Side-chain swaps in a minibinder against a DUF2336 protein

The target is a DUF2336 domain-containing protein from Alteribacter.

Target sequence: MGTDSVRGELSVTVEKLTKSADITREFLNSVTLQMLVDECGDDVRRSELSLVLDQLRRLLVYSDEAIEACKMLLTRKTLNAEHARKRMAWVYHHCVEEFFQPRFDTWYEDSRAAYSGIRAVTFRTAVPSRLKTMMALCEEPVQQLREELEYYGDFRAHSR

Starting binder: MKLIKITRMELDLHDENRDPGAEYRARLREAKREAAEEGLDVITAVSDSPNNLNVIIAKIAPVDLDEDELDEAFEILEALA

Backbone model:
Amino acid sequence: MGTDSVRGELSVTVEKLTKSADITREFLNSVTLQMLVDECGDDVRRSELSLVLDQLRRLLVYSDEAIEACKMLLTRKTLNAEHARKRMAWVYHHCVEEFFQPRFDTWYEDSRAAYSGIRAVTFRTAVPSRLKTMMALCEEPVQQLREELEYYGDFRAHSR
Amino acid sequence: MKLIKITRMELDLHDENRDPGAEYRARLREAKREAAEEGLDVITAVSDSPNNLNVIIAKIAPVDLDEDELDEAFEILEALA
């Protein structure tokens, strides 16, 4: 894989994660846990909704880190393809895989809608409709990034 | 390669009234401003713990380092986070 291909992947990563992160950030800045609990009424457990927000906050920090790392690499006149591929594998696992298959099982990707990027994410607890809408808006750019980076799914580029 | 002035922060994912990413981004923005005044670059790393994210922000001598040195710097920083 040549350096032009990897630069394309870095650029798409910045573009797609910026879109997803901006959507997530705007949402998180506009709500409190109590507001979301009030919107769900009796159907929600506060502790379960709190875990959903924790996962969104985790994803946002991962996305910000990915964007910064990719931007740094894109400023280089020469690019070590192996190093850049390690970063793309990190992005795939922490930003894409973690979005669709979160380790803490806060939501899941419905098999009937998988890889569509269209409301495939299904929450395991009651959540207000504006949270569902926010996630649906994030699904398209993250799905496009998943398609761009899918072969990194076999890499073992874990960070601690 | 020389890491200069390492800032560590632990982002509390459970803070119901704060966006921990906002704190991270504010600190990063400040570090970039300081680095620009000093002729330095900035690198970062994030690591995961059960209820928190550990973030480290470091200034580094200008990144006209070769790619092996840059990769080593990222690995060192990730180990510190």

Every structure and binding outcome here is computed, and none has been measured.

The first candidate is L65Y, and what happens to predicted binding is that it goes up sharply. In this binder loop, leucine offers only a backbone hydrogen bond to target R76. Tyrosine keeps that bond, adds another to R76, and lies against both R76 and M72. A broad ring with a polar tip probably suits this pairing of methionine and arginine. The candidate becomes the running best.

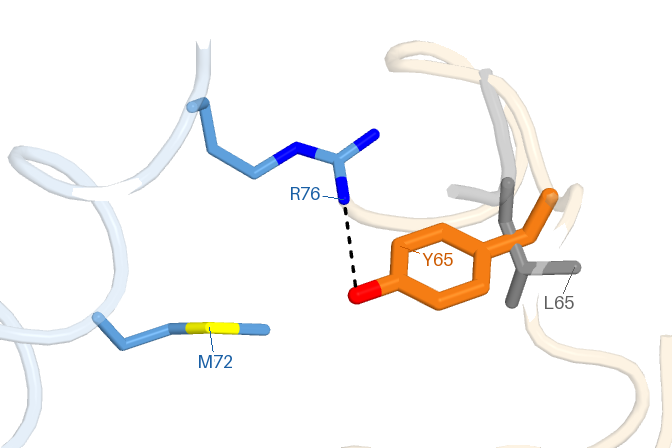
L65Y near target M72 and R76, with the old side chain in gray, the new one in orange and target residues in blue. Here and below, any dashes link polar atoms that lie close in one sampled model; a bond that most other predictions lack is treated as absent in the text.

Next comes A45K/L70F, and relative to the running best, predicted binding deteriorates. Strand position 45 hardly reaches the target as either residue. In the binder's second helix, L70 rests on target M72 and R76, whereas phenylalanine keeps M72 and trades R76 for L73 and H83. Binder Y24 and T44 also lose their hydrogen bonds to target E65. Neither swap can be blamed alone, and both are dropped.

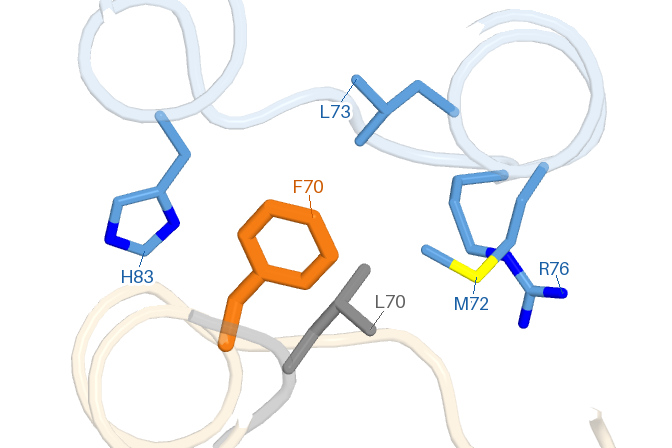
L70F with target M72, L73, R76 and H83.

With D68Y, modelled binding weakens. The aspartate, also in the second helix, hydrogen-bonds to target N80, while tyrosine finds no lasting partner. Binder Y65 loses its backbone bond to target R76 as well. A small polar group seems to fit here better than a large ring, and D68 stays.

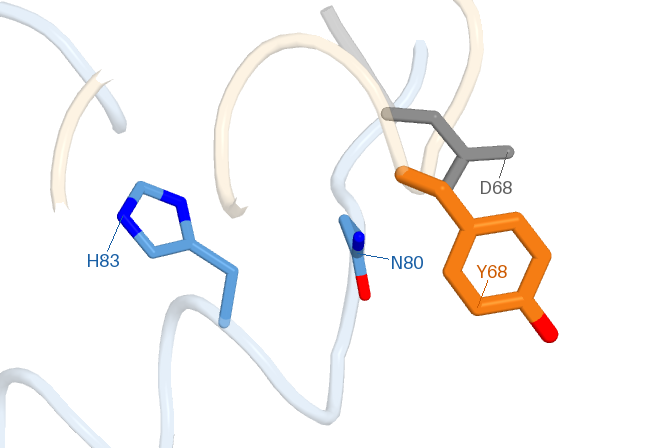
D68Y with target N80 and H83.

The predicted grip of the F74M variant on the target loosens. Farther along the same helix, F74 lies against target R87, but methionine only grazes R87 and H83. A flat ring probably gives these side chains a better surface than a flexible chain does, so F74 is kept.

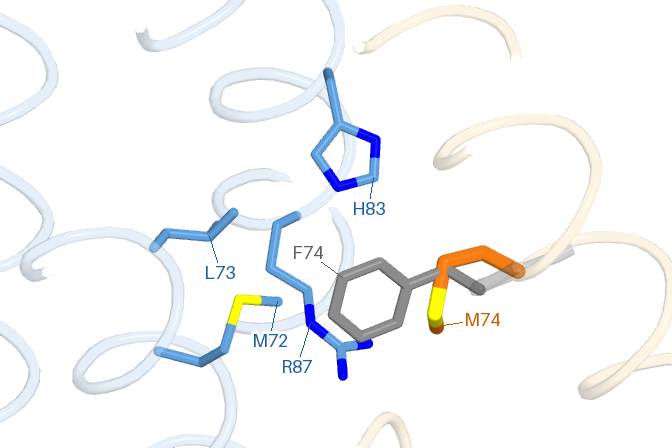
F74M with target M72, L73, H83 and R87.

For the D15M/I43W variant, the computed strength of binding shrinks greatly. Binder loop residue D15 touches target L33, a contact that methionine gives up while just brushing R57. On the third strand, I43 has no regular partner, and tryptophan reaches target H83. Meanwhile, binder Y65 loses its packing and a hydrogen bond with target R76. That disturbance may matter, but this candidate cannot separate the swaps, and neither is retained.

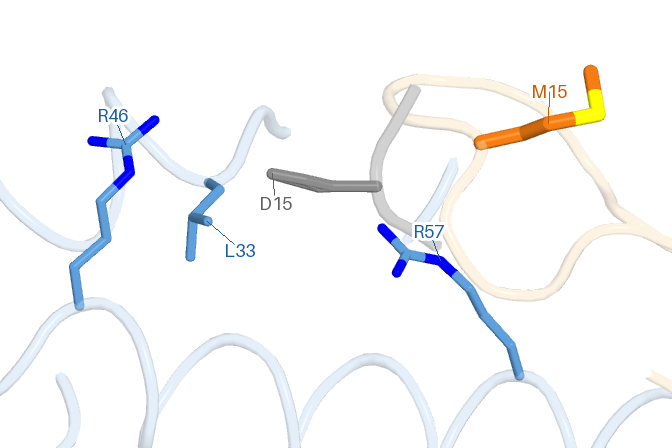
D15M with target L33, R46 and R57.

What happens with L53E is that predicted binding goes down steeply. On the binder's fourth strand, leucine nestles against target R58 and V61. Glutamate might seem a natural partner for the arginine, yet it makes no persistent contact, and binder D48 loses its salt bridge to R58. The site appears to need nonpolar packing more than another charge. L53 stays.

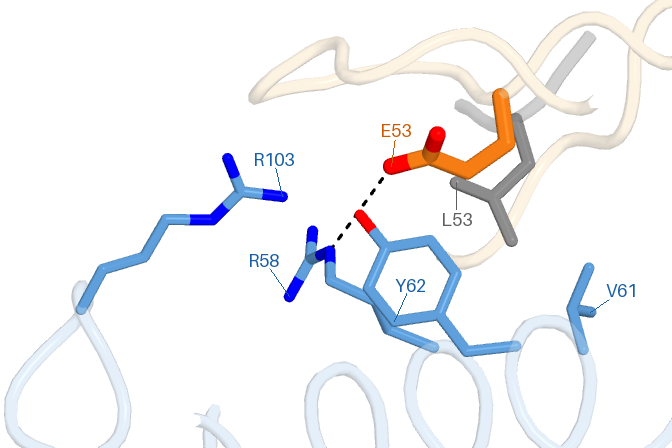
L53E with target R58, V61, Y62 and R103.

For N17D/D71E, expected binding improves over the running best. Loop residue 17 goes from skimming target R57 to having no stable contact. Helix residue 71 stays against target H83 but loses its hydrogen bond to it, and binder L53 gains contact with target Y62. These changes do not clearly explain the gain or show which swap supplies it. Both are carried forward.

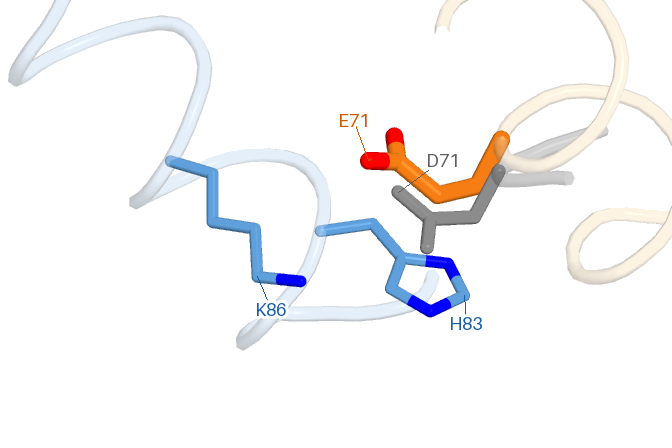
D71E with target H83 and K86.

With D41S, predicted binding weakens. The aspartate, on the third strand, sits at the fringe of target M72 and R76, and serine remains near only M72. Binder Y65 loses a hydrogen bond to R76, although binder E71 gains a salt bridge to target K86. The negative charge may help position R76 for its other partners. D41 is kept.

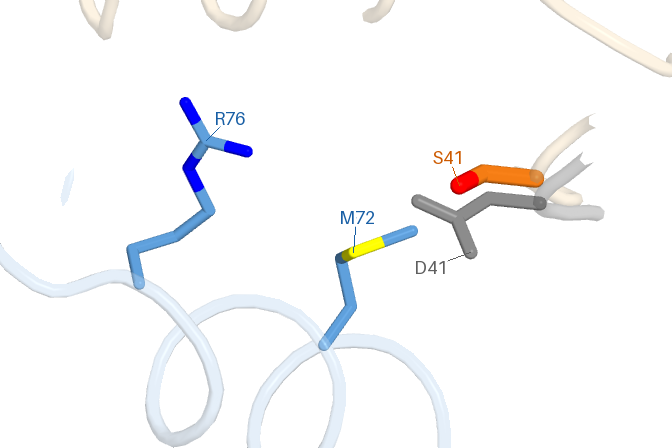
D41S with target M72 and R76.

The modelled grip of the Y24F variant tightens. In the binder's first helix, tyrosine hydrogen-bonds to target E65. Phenylalanine lacks the hydroxyl and instead settles against D64 and E65, while binder T44 and K32 gain packing with target E65 and E68, respectively. Closer fit along this target helix plausibly outweighs the lost bond. Y24F joins the running best.

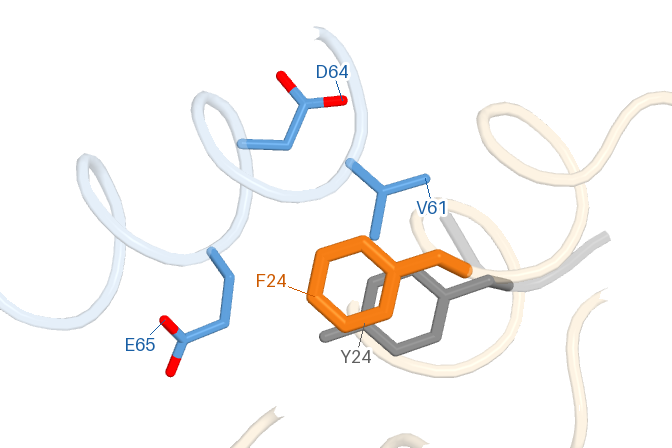
Y24F with target V61, D64 and E65.

For the F24D/V46T variant, the predicted strength of binding shrinks dramatically. Aspartate loses the ring's contacts with target D64 and E65 and brings negative charge toward an acidic patch. On the third strand, V46 fits against target Y62, E65 and W90, while the similarly sized but more polar threonine only skims Y62 and W90. Binder R25 also loses its salt bridge to target D64. Either swap could be costly, and both are discarded.

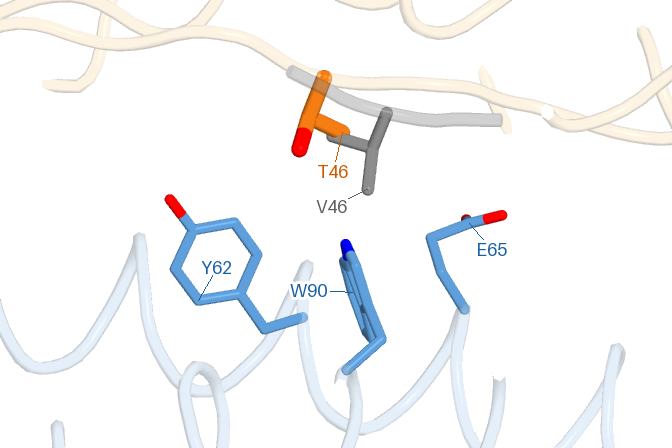
V46T with target Y62, E65 and W90.

What happens with I43W on its own is that computed binding goes down a long way. Isoleucine lightly touches target M72. Tryptophan again reaches H83, but the binder shifts on the target, losing the salt bridge from its E16 to target R46 and the packing of its K32 with target E68. The bulky ring probably disrupts the wider fit. It could also account for the D15M/I43W result, though D15M's own effect remains unknown. I43 stays.

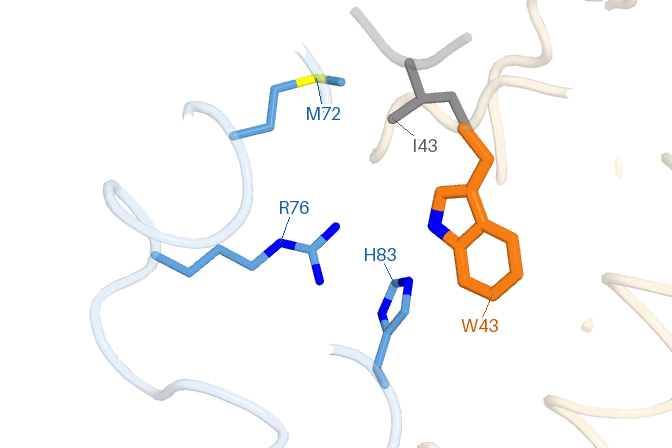
I43W with target M72, R76 and H83.

For E67L, predicted binding deteriorates severely against the running best. In the second helix, glutamate lies along the target loop at R76, T78 and L79 and forms a salt bridge with R76. Leucine cannot pair with that charge and only brushes N80, while binder D41 and Y65 lose their packing with target M72. The glutamate seems to anchor this region, and it is retained.

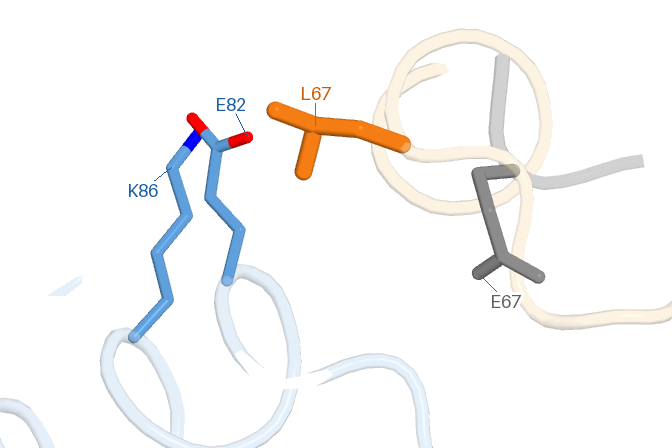
E67L, with the old binder laid onto the new pose and target E82 and K86 drawn.

With Y65I, modelled binding weakens greatly. Like the original leucine, isoleucine keeps only the backbone hydrogen bond to target R76, giving up tyrosine's additional bond and its packing with M72 and R76. Both aliphatic residues fare much worse than tyrosine, suggesting that the ring, its hydroxyl or both matter in this loop. Y65 stays.

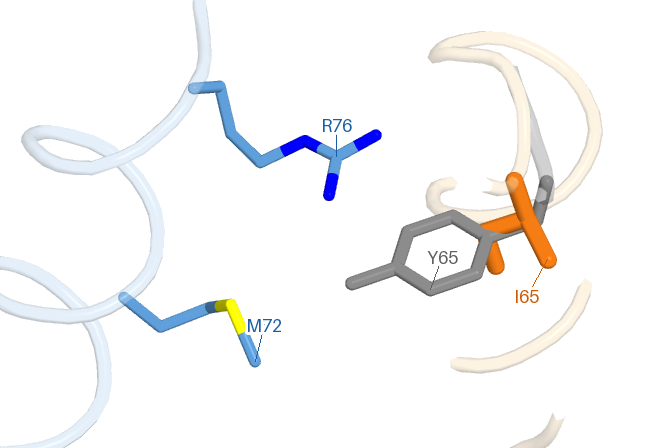
Y65I with target M72 and R76.

The expected grip of the V42N variant loosens drastically. Valine, on the third strand, makes only a glancing contact with target M72, and the asparagine variant cannot be placed reliably on the target. So small a contact does not explain the loss. Valine favors strands and may support the binder's own fold, but that is conjecture. The swap is dropped.

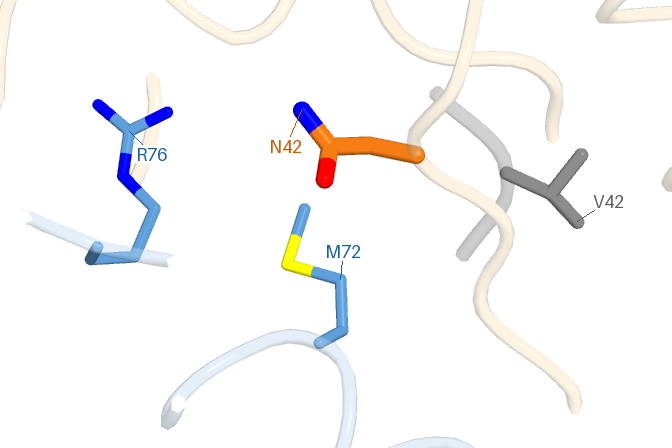
V42N laid onto the earlier design's pose, with target M72 and R76.

For the V55F/E75L variant, the predicted strength of binding shrinks markedly. On the fourth strand, phenylalanine turns valine's light touch on target V61 into fuller packing. In the second helix, leucine loses glutamate's marginal contact with target K86, and binder K32 loses packing with target E68. Crowding or the lost charge could be responsible, but the contacts do not settle it. Neither swap is kept.

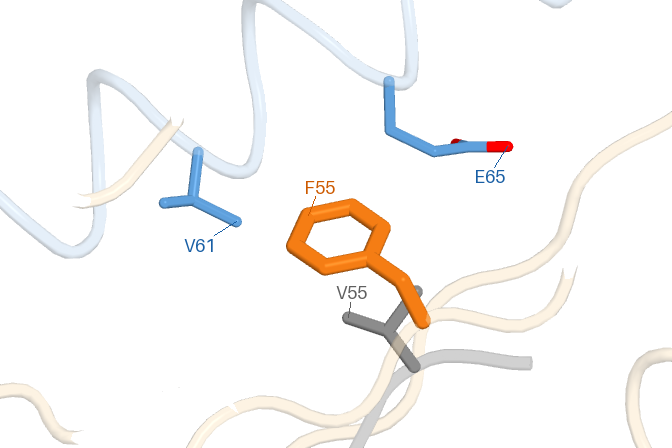
V55F with target V61 and E65.

The best design overall is Y24F's candidate, which carries N17D/Y24F/L65Y/D71E and is predicted to bind far better than the start, with a confidently modelled interface.

Final binder: MKLIKITRMELDLHDEDRDPGAEFRARLREAKREAAEEGLDVITAVSDSPNNLNVIIAKIAPVDYDEDELEEAFEILEALA

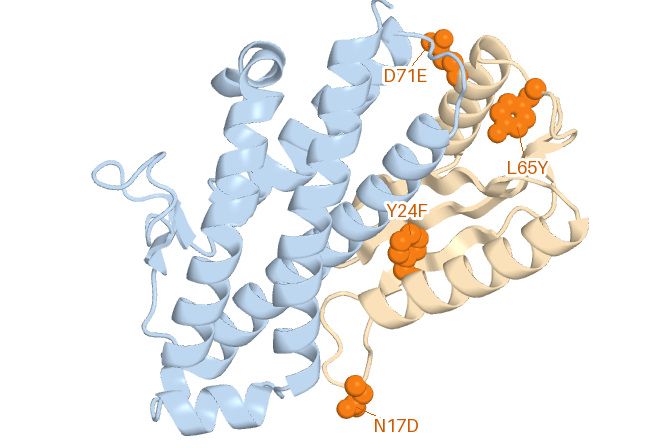
The final complex, with the target in pale blue, the binder in pale orange and the side chains that differ from the start as orange spheres.

Against this target, the predictions favor a well-fitted cluster around its M72 and R76, with tyrosine at binder position 65 and acidic residues at 41 and 67. They favor nonpolar packing along the target helix from R58 to E65, with leucine at binder position 53 and phenylalanine at 24. Binder F74 near target H83 and R87, and the small polar D68, also fare better than their replacements. Binder V46 and L70 make close contacts and D17/E71 is favored as a pair, though none of these was tested alone. Untested salt bridges complete the modelled interface, joining binder E16, R25, K32, D48 and E78 to target R46, D64, E68, R103 and R87, respectively.

The predictions argue against aliphatic side chains at binder positions 65 and 67, a negative charge at 53, a bulky ring at 43 and asparagine at 42. Even where a residue hardly touches the target, they favor a swap only if the surrounding fit survives it.